# Nanobody variants against a TetR family regulatory protein

The target is a TetR family regulatory protein from Nonomuraea.

Target sequence: MTTTATRQPAAARRADGDPAAAILEAGARLLSADPAANVADIARAAGVDEGVLHGRFPSREALVAAVLDRTVRMTDEALADEAIDAAPAPEAMAGLLRSSWEVLDRHRRLLPSADRFLASDLVRERHERPLRRVEQLLARGRRDGDFRTDLPLPWLVTVFFSIIHSAAQDREAGRLTTDEAERVLVTTTLSLLSHPAPAAVSTH

Starting nanobody, numbered sequentially rather than by an antibody scheme: QLQLVESGGGLVQAGGSMRLSCAASGSIEYYFMGWHRQAPGKQRELVAAILVDFKKYDDSVKGRFTISRDNTKNTVYLQMNSLKVEDTAVYYCARLNVLSSGHTYWGQGTQVTVSS

Folding the sequences together gives this model.
Amino acid sequence: MTTTATRQPAAARRADGDPAAAILEAGARLLSADPAANVADIARAAGVDEGVLHGRFPSREALVAAVLDRTVRMTDEALADEAIDAAPAPEAMAGLLRSSWEVLDRHRRLLPSADRFLASDLVRERHERPLRRVEQLLARGRRDGDFRTDLPLPWLVTVFFSIIHSAAQDREAGRLTTDEAERVLVTTTLSLLSHPAPAAVSTH
Amino acid sequence: QLQLVESGGGLVQAGGSMRLSCAASGSIEYYFMGWHRQAPGKQRELVAAILVDFKKYDDSVKGRFTISRDNTKNTVYLQMNSLKVEDTAVYYCARLNVLSSGHTYWGQGTQVTVSS
């Protein structure tokens, strides 16, 4: 049953090629839900034995850094569309939400693992940088008169990511389909960012 | 495959009013919806657009045209007041995409003719 191929053990067929991709995907999923997720559970979710994981990532710090490096790359790729910077801010925000909300949620959820396990402030800053493009879009929309200015920008950033994470939780719970999650995210986020309606003028 | 069907066009005297409707076969609430027009011999130009609560208008129609939507009917409207002969065109509804990852859908258009 072993093939005639030298150095290709049959037991490794499920992890054809480099197992790192499977390990990093499982790490991203589990660490985004729980920064303290143990290595054994990550190996199991990746379909590799723990020795294989340790051979590829010798420490938890190395694994966490690699998961975050991959996540930064995915966020940069998701946000690479030049139209995000060129389009009017409301249209750019709607497009970004439709195309990238899951990557943004996962990336935001992984930052506690960076804070917990990565020692260098410069390394942590590098992993946070791609998410600041969301803040930059919000700031641009405010400067251009599109988005509300009566609430602090840091608060709008906080609520933005809270809305995204709520949609992710509801989708996992079966309360929203993927299409419904997209609809509520775009509608709720853009309604949040709209200038408040003028107060009714009291004549009494 | 999203379908967009415009209606409400026709002939109207200058100074008059008209409302265009665009019925969509799918959701429009969280999409960038627009009305464009194309006059004879001219290029198609954006007239008005709506995204959630955000609206924008071409300068030539500001104060005269109003875009709105009814999400329960998946319908976008263009209320056109104080019509001018220069507003004569075929009006197209679109579900627009400003990013390269999506697709723009167009209706077949409805004729608006403003007579003096």

All structures and effects on binding described here are computed predictions, not laboratory measurements.

## The CDR2 and CDR3 contacts

What happens to predicted binding when the binder's Ser101 is swapped to Asn?

It likely stays put. This CDR3 residue only grazes the target's Asp81 as either Ser or Asn, so exchanging one polar side chain for another appears to matter little. Elsewhere, binder Tyr30 adds packing against target Arg98. The starting design remains the current lead.

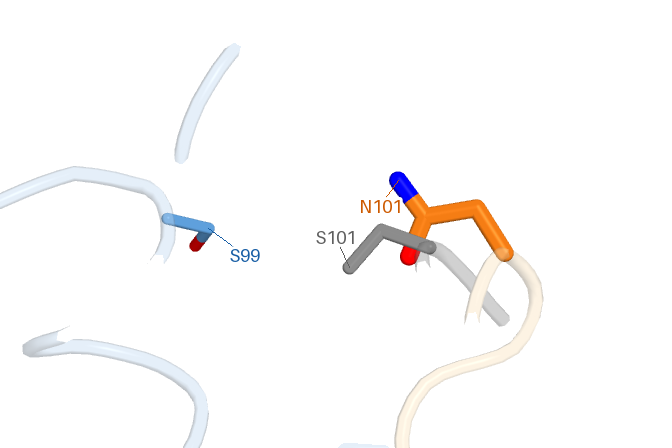
Ser101 to Asn near target Ser99, with the old side chain in gray, the new one in orange and the target in blue. In every panel, a dashed line is a polar contact in that particular model; the text counts only contacts that most of the models share.

Is Val52 to Lys, together with Phe54 to Asn, a predicted upgrade over the current lead?

No, it is a large downgrade in predicted binding. In the lead, both CDR2 residues rest against the target's Leu190, and Phe54 also contacts target Pro90, Asp146, Phe147 and Ser194. The mutant cannot be placed reliably on the target. Charged and polar side chains plausibly suit this largely nonpolar patch poorly, though the two effects cannot be separated. Neither swap is kept.

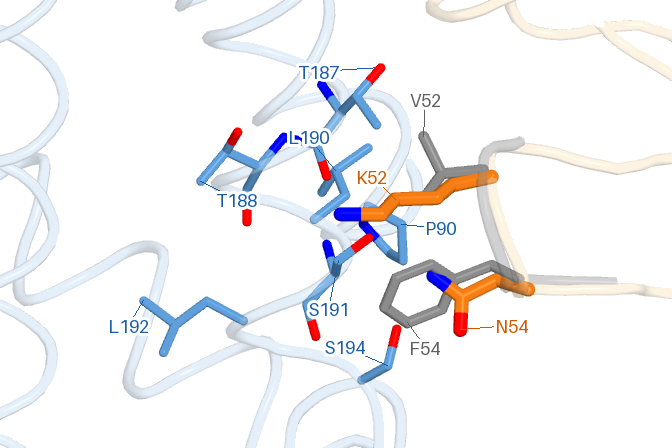
Val52 to Lys and Phe54 to Asn, laid onto the earlier design's pose, with target residues including Pro90, Leu190 and Ser194.

What is the expected binding outcome of Phe54 to His on its own?

A large reduction is expected. The five target residues around Phe54 give it a broad seat, but with His no dependable binding arrangement emerges. His keeps an aromatic ring, though a smaller and more polar one, which suggests that the site needs hydrophobic bulk. Phe54 stays.

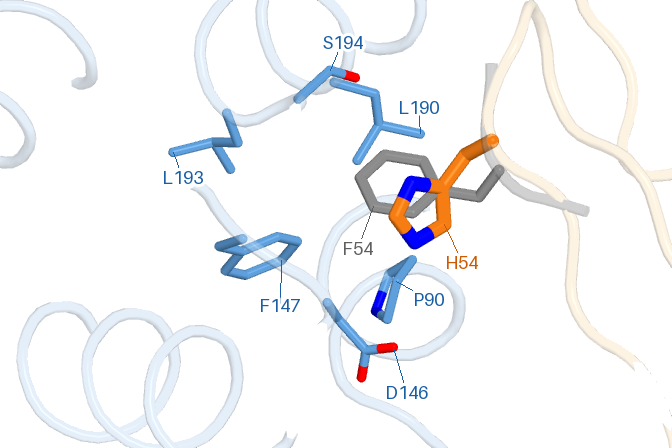
Phe54 to His among target Pro90, Asp146, Phe147, Leu190, Leu193 and Ser194.

Does Leu51 to Ile weaken the modelled interaction?

No, the modelled interaction is essentially unaffected. Leu51 in CDR2 touches the target's Pro90, Glu91, Ala94 and Leu190. Ile, which branches closer to the backbone, keeps only Leu190, and binder Leu99 also loses target Ala83. Those lost contacts appear dispensable here, but nothing is gained, and the lead keeps Leu51.

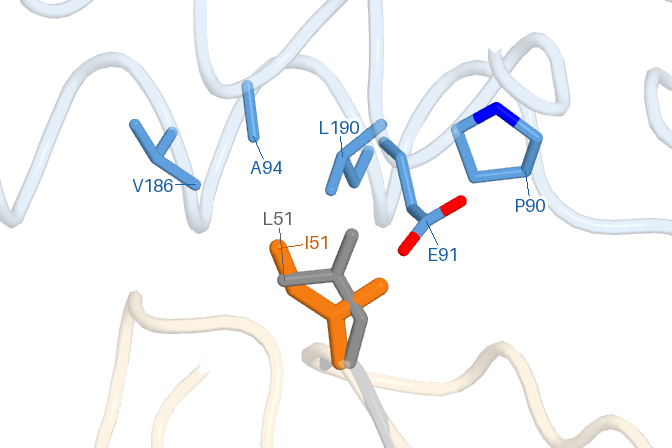
Leu51 to Ile beside target Pro90, Glu91, Ala94, Val186 and Leu190.

Is the interaction likely to be reinforced by Asn97 to Ser combined with Ser100 to Thr?

No, it is likely undermined, and severely. In the lead's CDR3, Asn97 has no consistent target contact, while Ser100 forms both backbone and side-chain hydrogen bonds to the target's Asp81. The mutant has no reliable position on the target. The extra methyl of Thr may disturb those bonds, or Asn97 may support the loop's shape. Either swap could be responsible, and both are dropped.

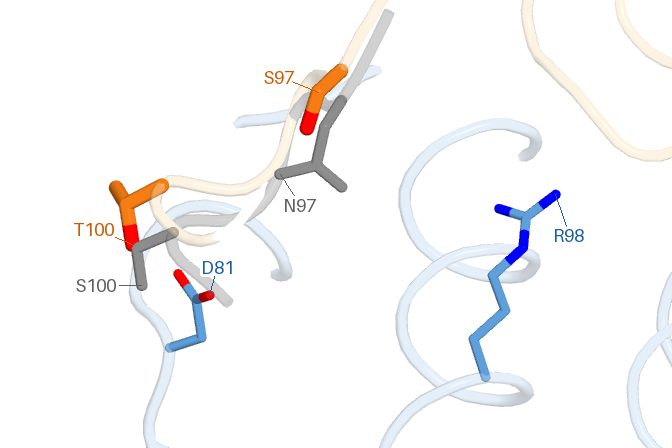
Asn97 to Ser and Ser100 to Thr, with target Asp81 and Arg98.

What happens to predicted binding in the mutant with Phe54 to Ala and Ser101 to Gly?

It likely goes down sharply. Ala removes the ring that lies against target Pro90, Phe147 and Leu190, Gly replaces a residue that only brushes target Asp81, and no convincing complex is predicted. The earlier His result makes the missing ring the likelier cause, although Gly could also loosen CDR3. The lead is unchanged.

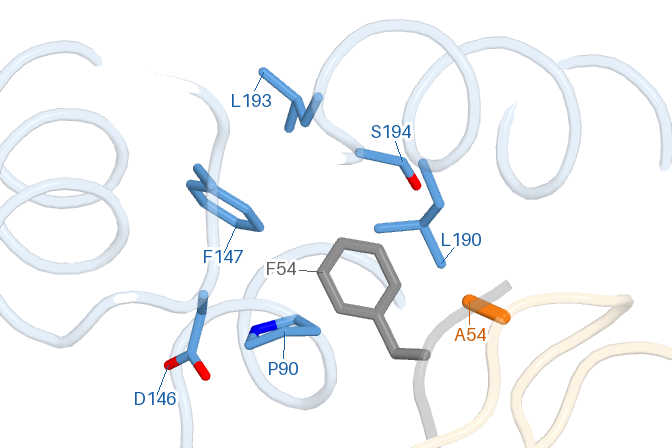
Phe54 to Ala, with target residues including Pro90, Phe147 and Leu190.

## Around the target's Glu91 and Arg98

Is Tyr30 to Ser an upgrade over the current lead for predicted binding?

Yes, it is a large predicted upgrade. Tyr30 in CDR1 makes a backbone hydrogen bond to target Arg98 and lies against target Glu182, Arg183 and Val186. Ser gives up Glu182, keeps the rest and adds a side-chain hydrogen bond to Arg98. A hydroxyl close to the backbone seems well placed to meet that arginine. This mutant becomes the current lead.

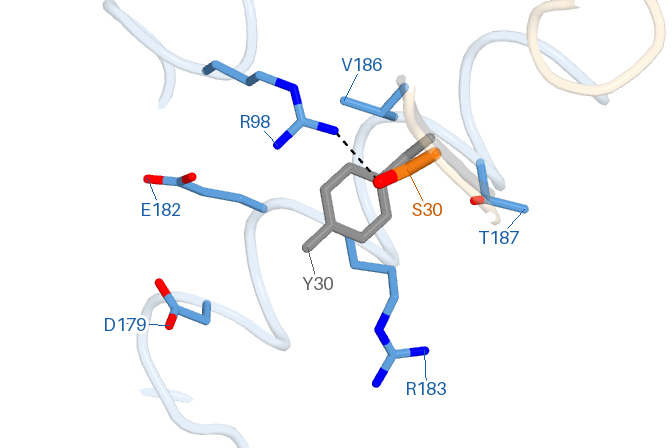
Tyr30 to Ser, with target residues including Arg98, Glu182, Arg183 and Val186.

What is the binding outcome of Asp53 to Asn together with Lys56 to Arg?

An improvement is predicted. Binder residue 53 only skims the target's Ser191 and Ser194, before and after. Arg56 preserves the salt bridge that Lys makes with target Glu91 and also packs against target Pro88, while binder Glu29 loses a salt bridge to target Arg183. The broad guanidinium group of Arg may fit better, or removing a negative charge may help, so neither swap can take the credit alone. Both join the lead.

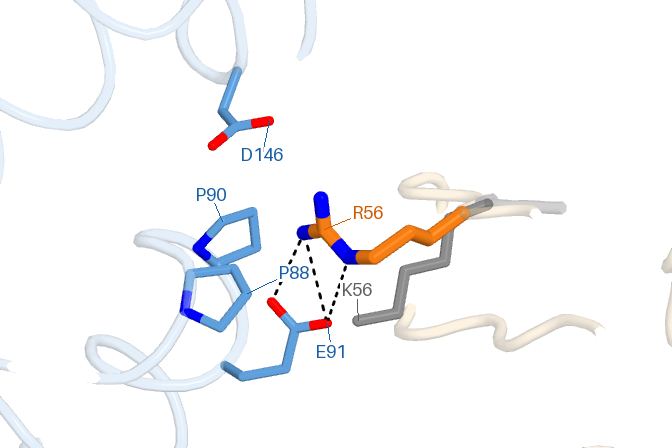
Lys56 to Arg beside target Pro88, Pro90, Glu91 and Asp146.

Does swapping the binder's Val98 to Met weaken the interaction?

No, it is predicted to be essentially unaffected. Val touches the target's Ala87 and Glu91, whereas the longer Met reaches Ala94 and Arg98, farther along the target helix. Binder Leu99 also picks up target Ser99. One set of contacts seems to be traded for another of similar worth, and the lead retains Val98.

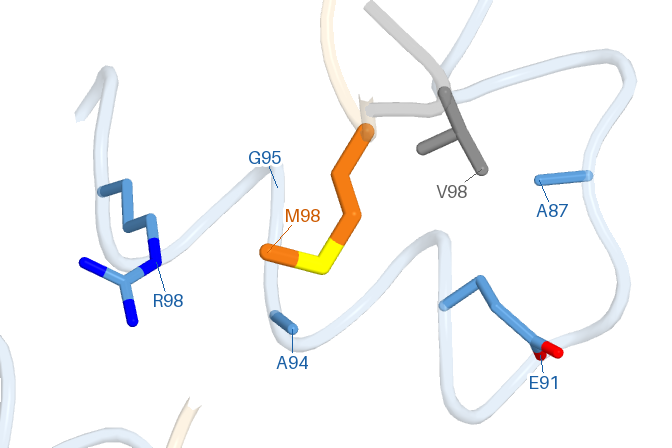
Binder Val98 to Met, with target Ala87, Glu91, Ala94, Gly95 and Arg98.

Is Ser30 to Arg likely to reinforce the interaction?

No, it likely undermines it. Arg30 keeps the backbone bond to target Arg98 and forms salt bridges with target Asp179 and Glu182. Binder Glu29 also gains a salt bridge to target Arg183 and a hydrogen bond to target Thr187. However, the side-chain bond to Arg98 is gone, and a positive side chain now lies against the target's Arg98 and Arg183. These costs may outweigh the added contacts. Ser30 stays.

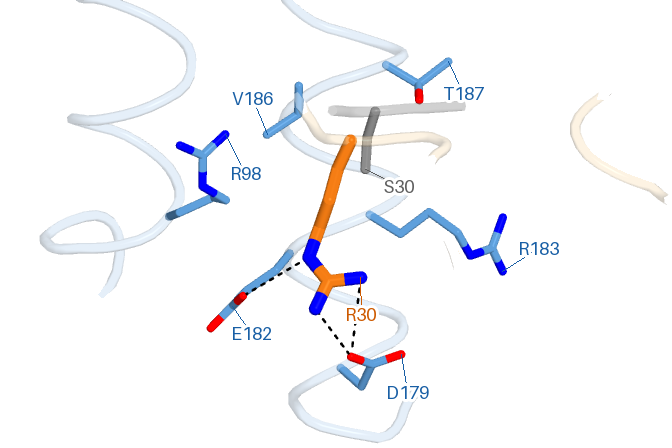
Ser30 to Arg, with target residues including Arg98, Asp179, Glu182 and Arg183.

What happens to predicted binding with Phe32 to Thr?

It likely goes up. Both side chains at this CDR1 position touch target Glu91, and the contacts that change lie elsewhere. Binder Glu29 gains packing and a salt bridge with target Arg183, binder Leu99 gains target Ser99, and binder Leu51 loses target Ala94. A small polar residue may be a better neighbor for glutamate and may let the loops settle differently. Thr32 is carried forward.

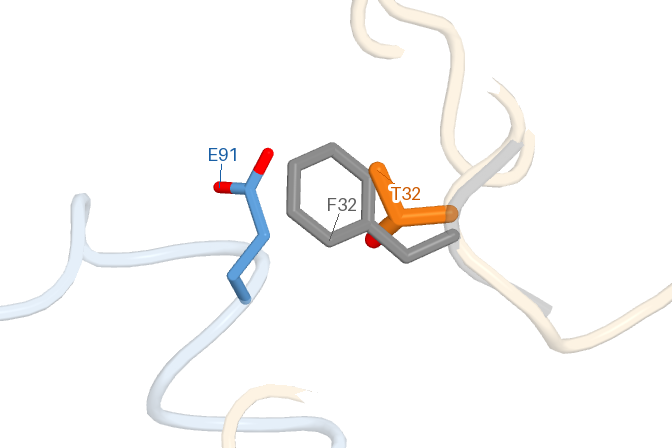
Phe32 to Thr next to target Glu91.

## CDR1 and its combinations with CDR2

Is Ser30 to Trp a predicted upgrade over the current lead?

No, it is a sideways move in predicted binding. Trp keeps the backbone bond to target Arg98 and the packing against target Arg183 and Val186. The side-chain hydrogen bond disappears, as does binder Glu29's hold on Arg183. The contacts do not explain why Trp is tolerated, but the result shows that neither small size nor that hydrogen bond is essential. The lead keeps Ser30.

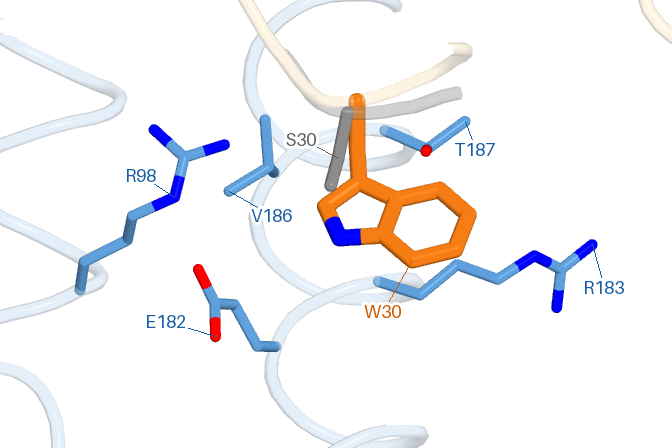
Ser30 to Trp, with target Arg98, Glu182, Arg183, Val186 and Thr187.

What is the binding outcome of Ser30 to Tyr plus Arg56 to Lys?

A reduction is predicted. Tyr30 lies against target Arg98 and Glu182 but lacks serine's side-chain bond to Arg98. Lys56 has no stable target contact in this mutant, so the links to target Pro88 and Glu91 vanish. Small packing gains elsewhere, such as binder Val52 on target Thr187, apparently do not compensate. Both swaps may contribute, and neither is adopted.

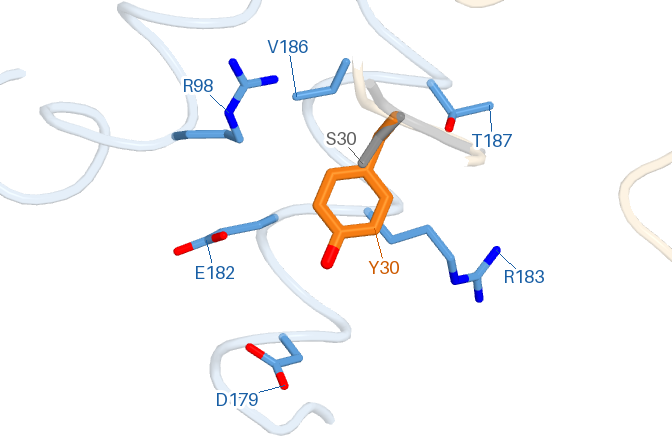
Ser30 to Tyr, with target residues including Arg98, Glu182, Arg183 and Val186.

Does Ser30 to Tyr, paired with Phe54 to Trp, weaken the interaction?

Yes, it is predicted to weaken it. Tyr30 again lacks the side-chain bond to target Arg98. Trp54 covers much the same patch as Phe, losing target Leu193 but adding packing against target Asp146 and a hydrogen bond to its backbone. Since Tyr30 fares much worse than Ser when compared alone, it could account for the decline, leaving the value of Trp54 unresolved. The current lead stands.

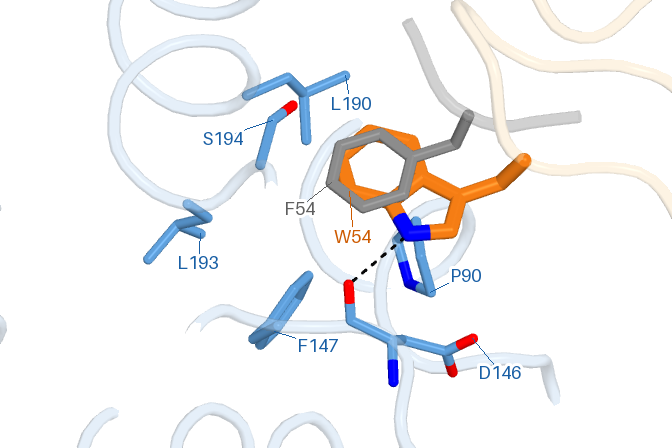
Phe54 to Trp among target Pro90, Asp146, Phe147, Leu190, Leu193 and Ser194.

Is the interaction likely to be reinforced by Ser27 to Trp with Ser30 to Asp?

No, it is likely left as is. Trp27 leans on target Arg183, which Ser27 hardly reaches, and Asp30 replaces serine's side-chain hydrogen bond to target Arg98 with a salt bridge. Meanwhile, binder Glu29 loses its packing and salt bridge with Arg183. The gains and losses may cancel, and neither swap is kept.

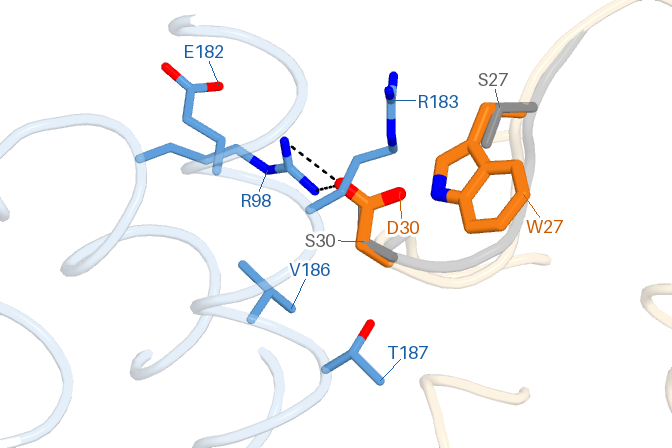
Ser27 to Trp and Ser30 to Asp, with target residues including Arg98, Arg183 and Val186.

## CDR3 beside the target's Ile84

What happens to predicted binding when the binder's Leu99 is swapped to Ser?

It likely stays about level. Leu contacts the target's Ile84, Gly95 and Ser99, while the shorter Ser reaches only Ile84. Elsewhere, binder Phe54 gains target Asp146 and binder Val98 gains target Glu91, which may offset the loss. A large hydrophobic side chain seems optional here. The lead keeps Leu99.

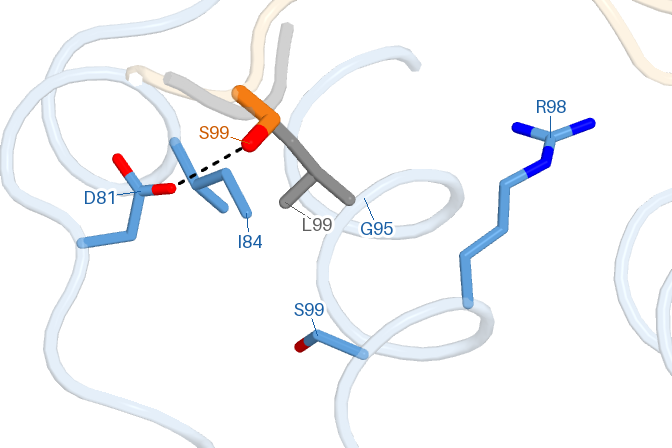
Binder Leu99 to Ser, with target Asp81, Ile84, Gly95, Arg98 and Ser99.

## The whole interface

The best design overall carries Tyr30 to Ser, Phe32 to Thr, Asp53 to Asn and Lys56 to Arg. It has a confidently modelled interface and is predicted to bind far better than the starting nanobody.

Its sequence: QLQLVESGGGLVQAGGSMRLSCAASGSIESYTMGWHRQAPGKQRELVAAILVNFKRYDDSVKGRFTISRDNTKNTVYLQMNSLKVEDTAVYYCARLNVLSSGHTYWGQGTQVTVSS

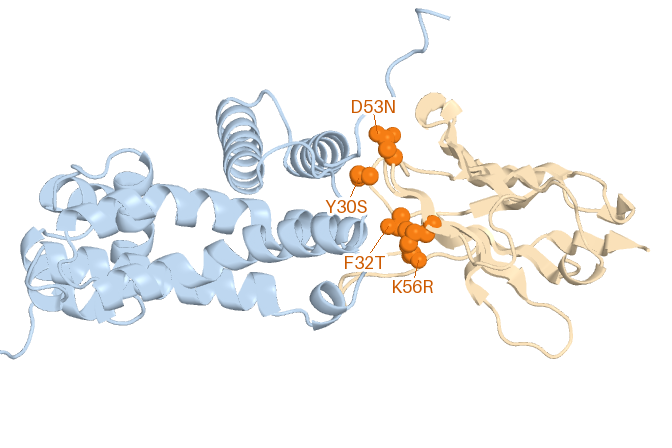
The whole final complex, with the target in pale blue, the binder in pale orange and the side chains that differ from the start as orange spheres.

In CDR2, the predictions favor a large hydrophobic ring at position 54, set against target Pro90, Phe147 and Leu190, with nonpolar neighbors at binder positions 51 and 52. Phe is the best-supported choice, and every mutant with a smaller residue at 54 fares far worse. Near target Glu91, they favor Thr over Phe at binder position 32, and a salt-bridging Arg56, whose gain comes in combination with Asn53.

At binder position 30, facing target Arg98, Arg183 and Val186, the predictions favor Ser. Trp does about as well, as does Asp alongside Trp27, while Tyr and Arg are best avoided even though they touch more of the target.

In CDR3, they favor keeping Asn97 together with Ser100 and its hydrogen bonds to target Asp81, since changing that pair is costly. Binder positions 98, 99 and 101 look more forgiving, accepting Met, Ser and Asn respectively with little predicted change.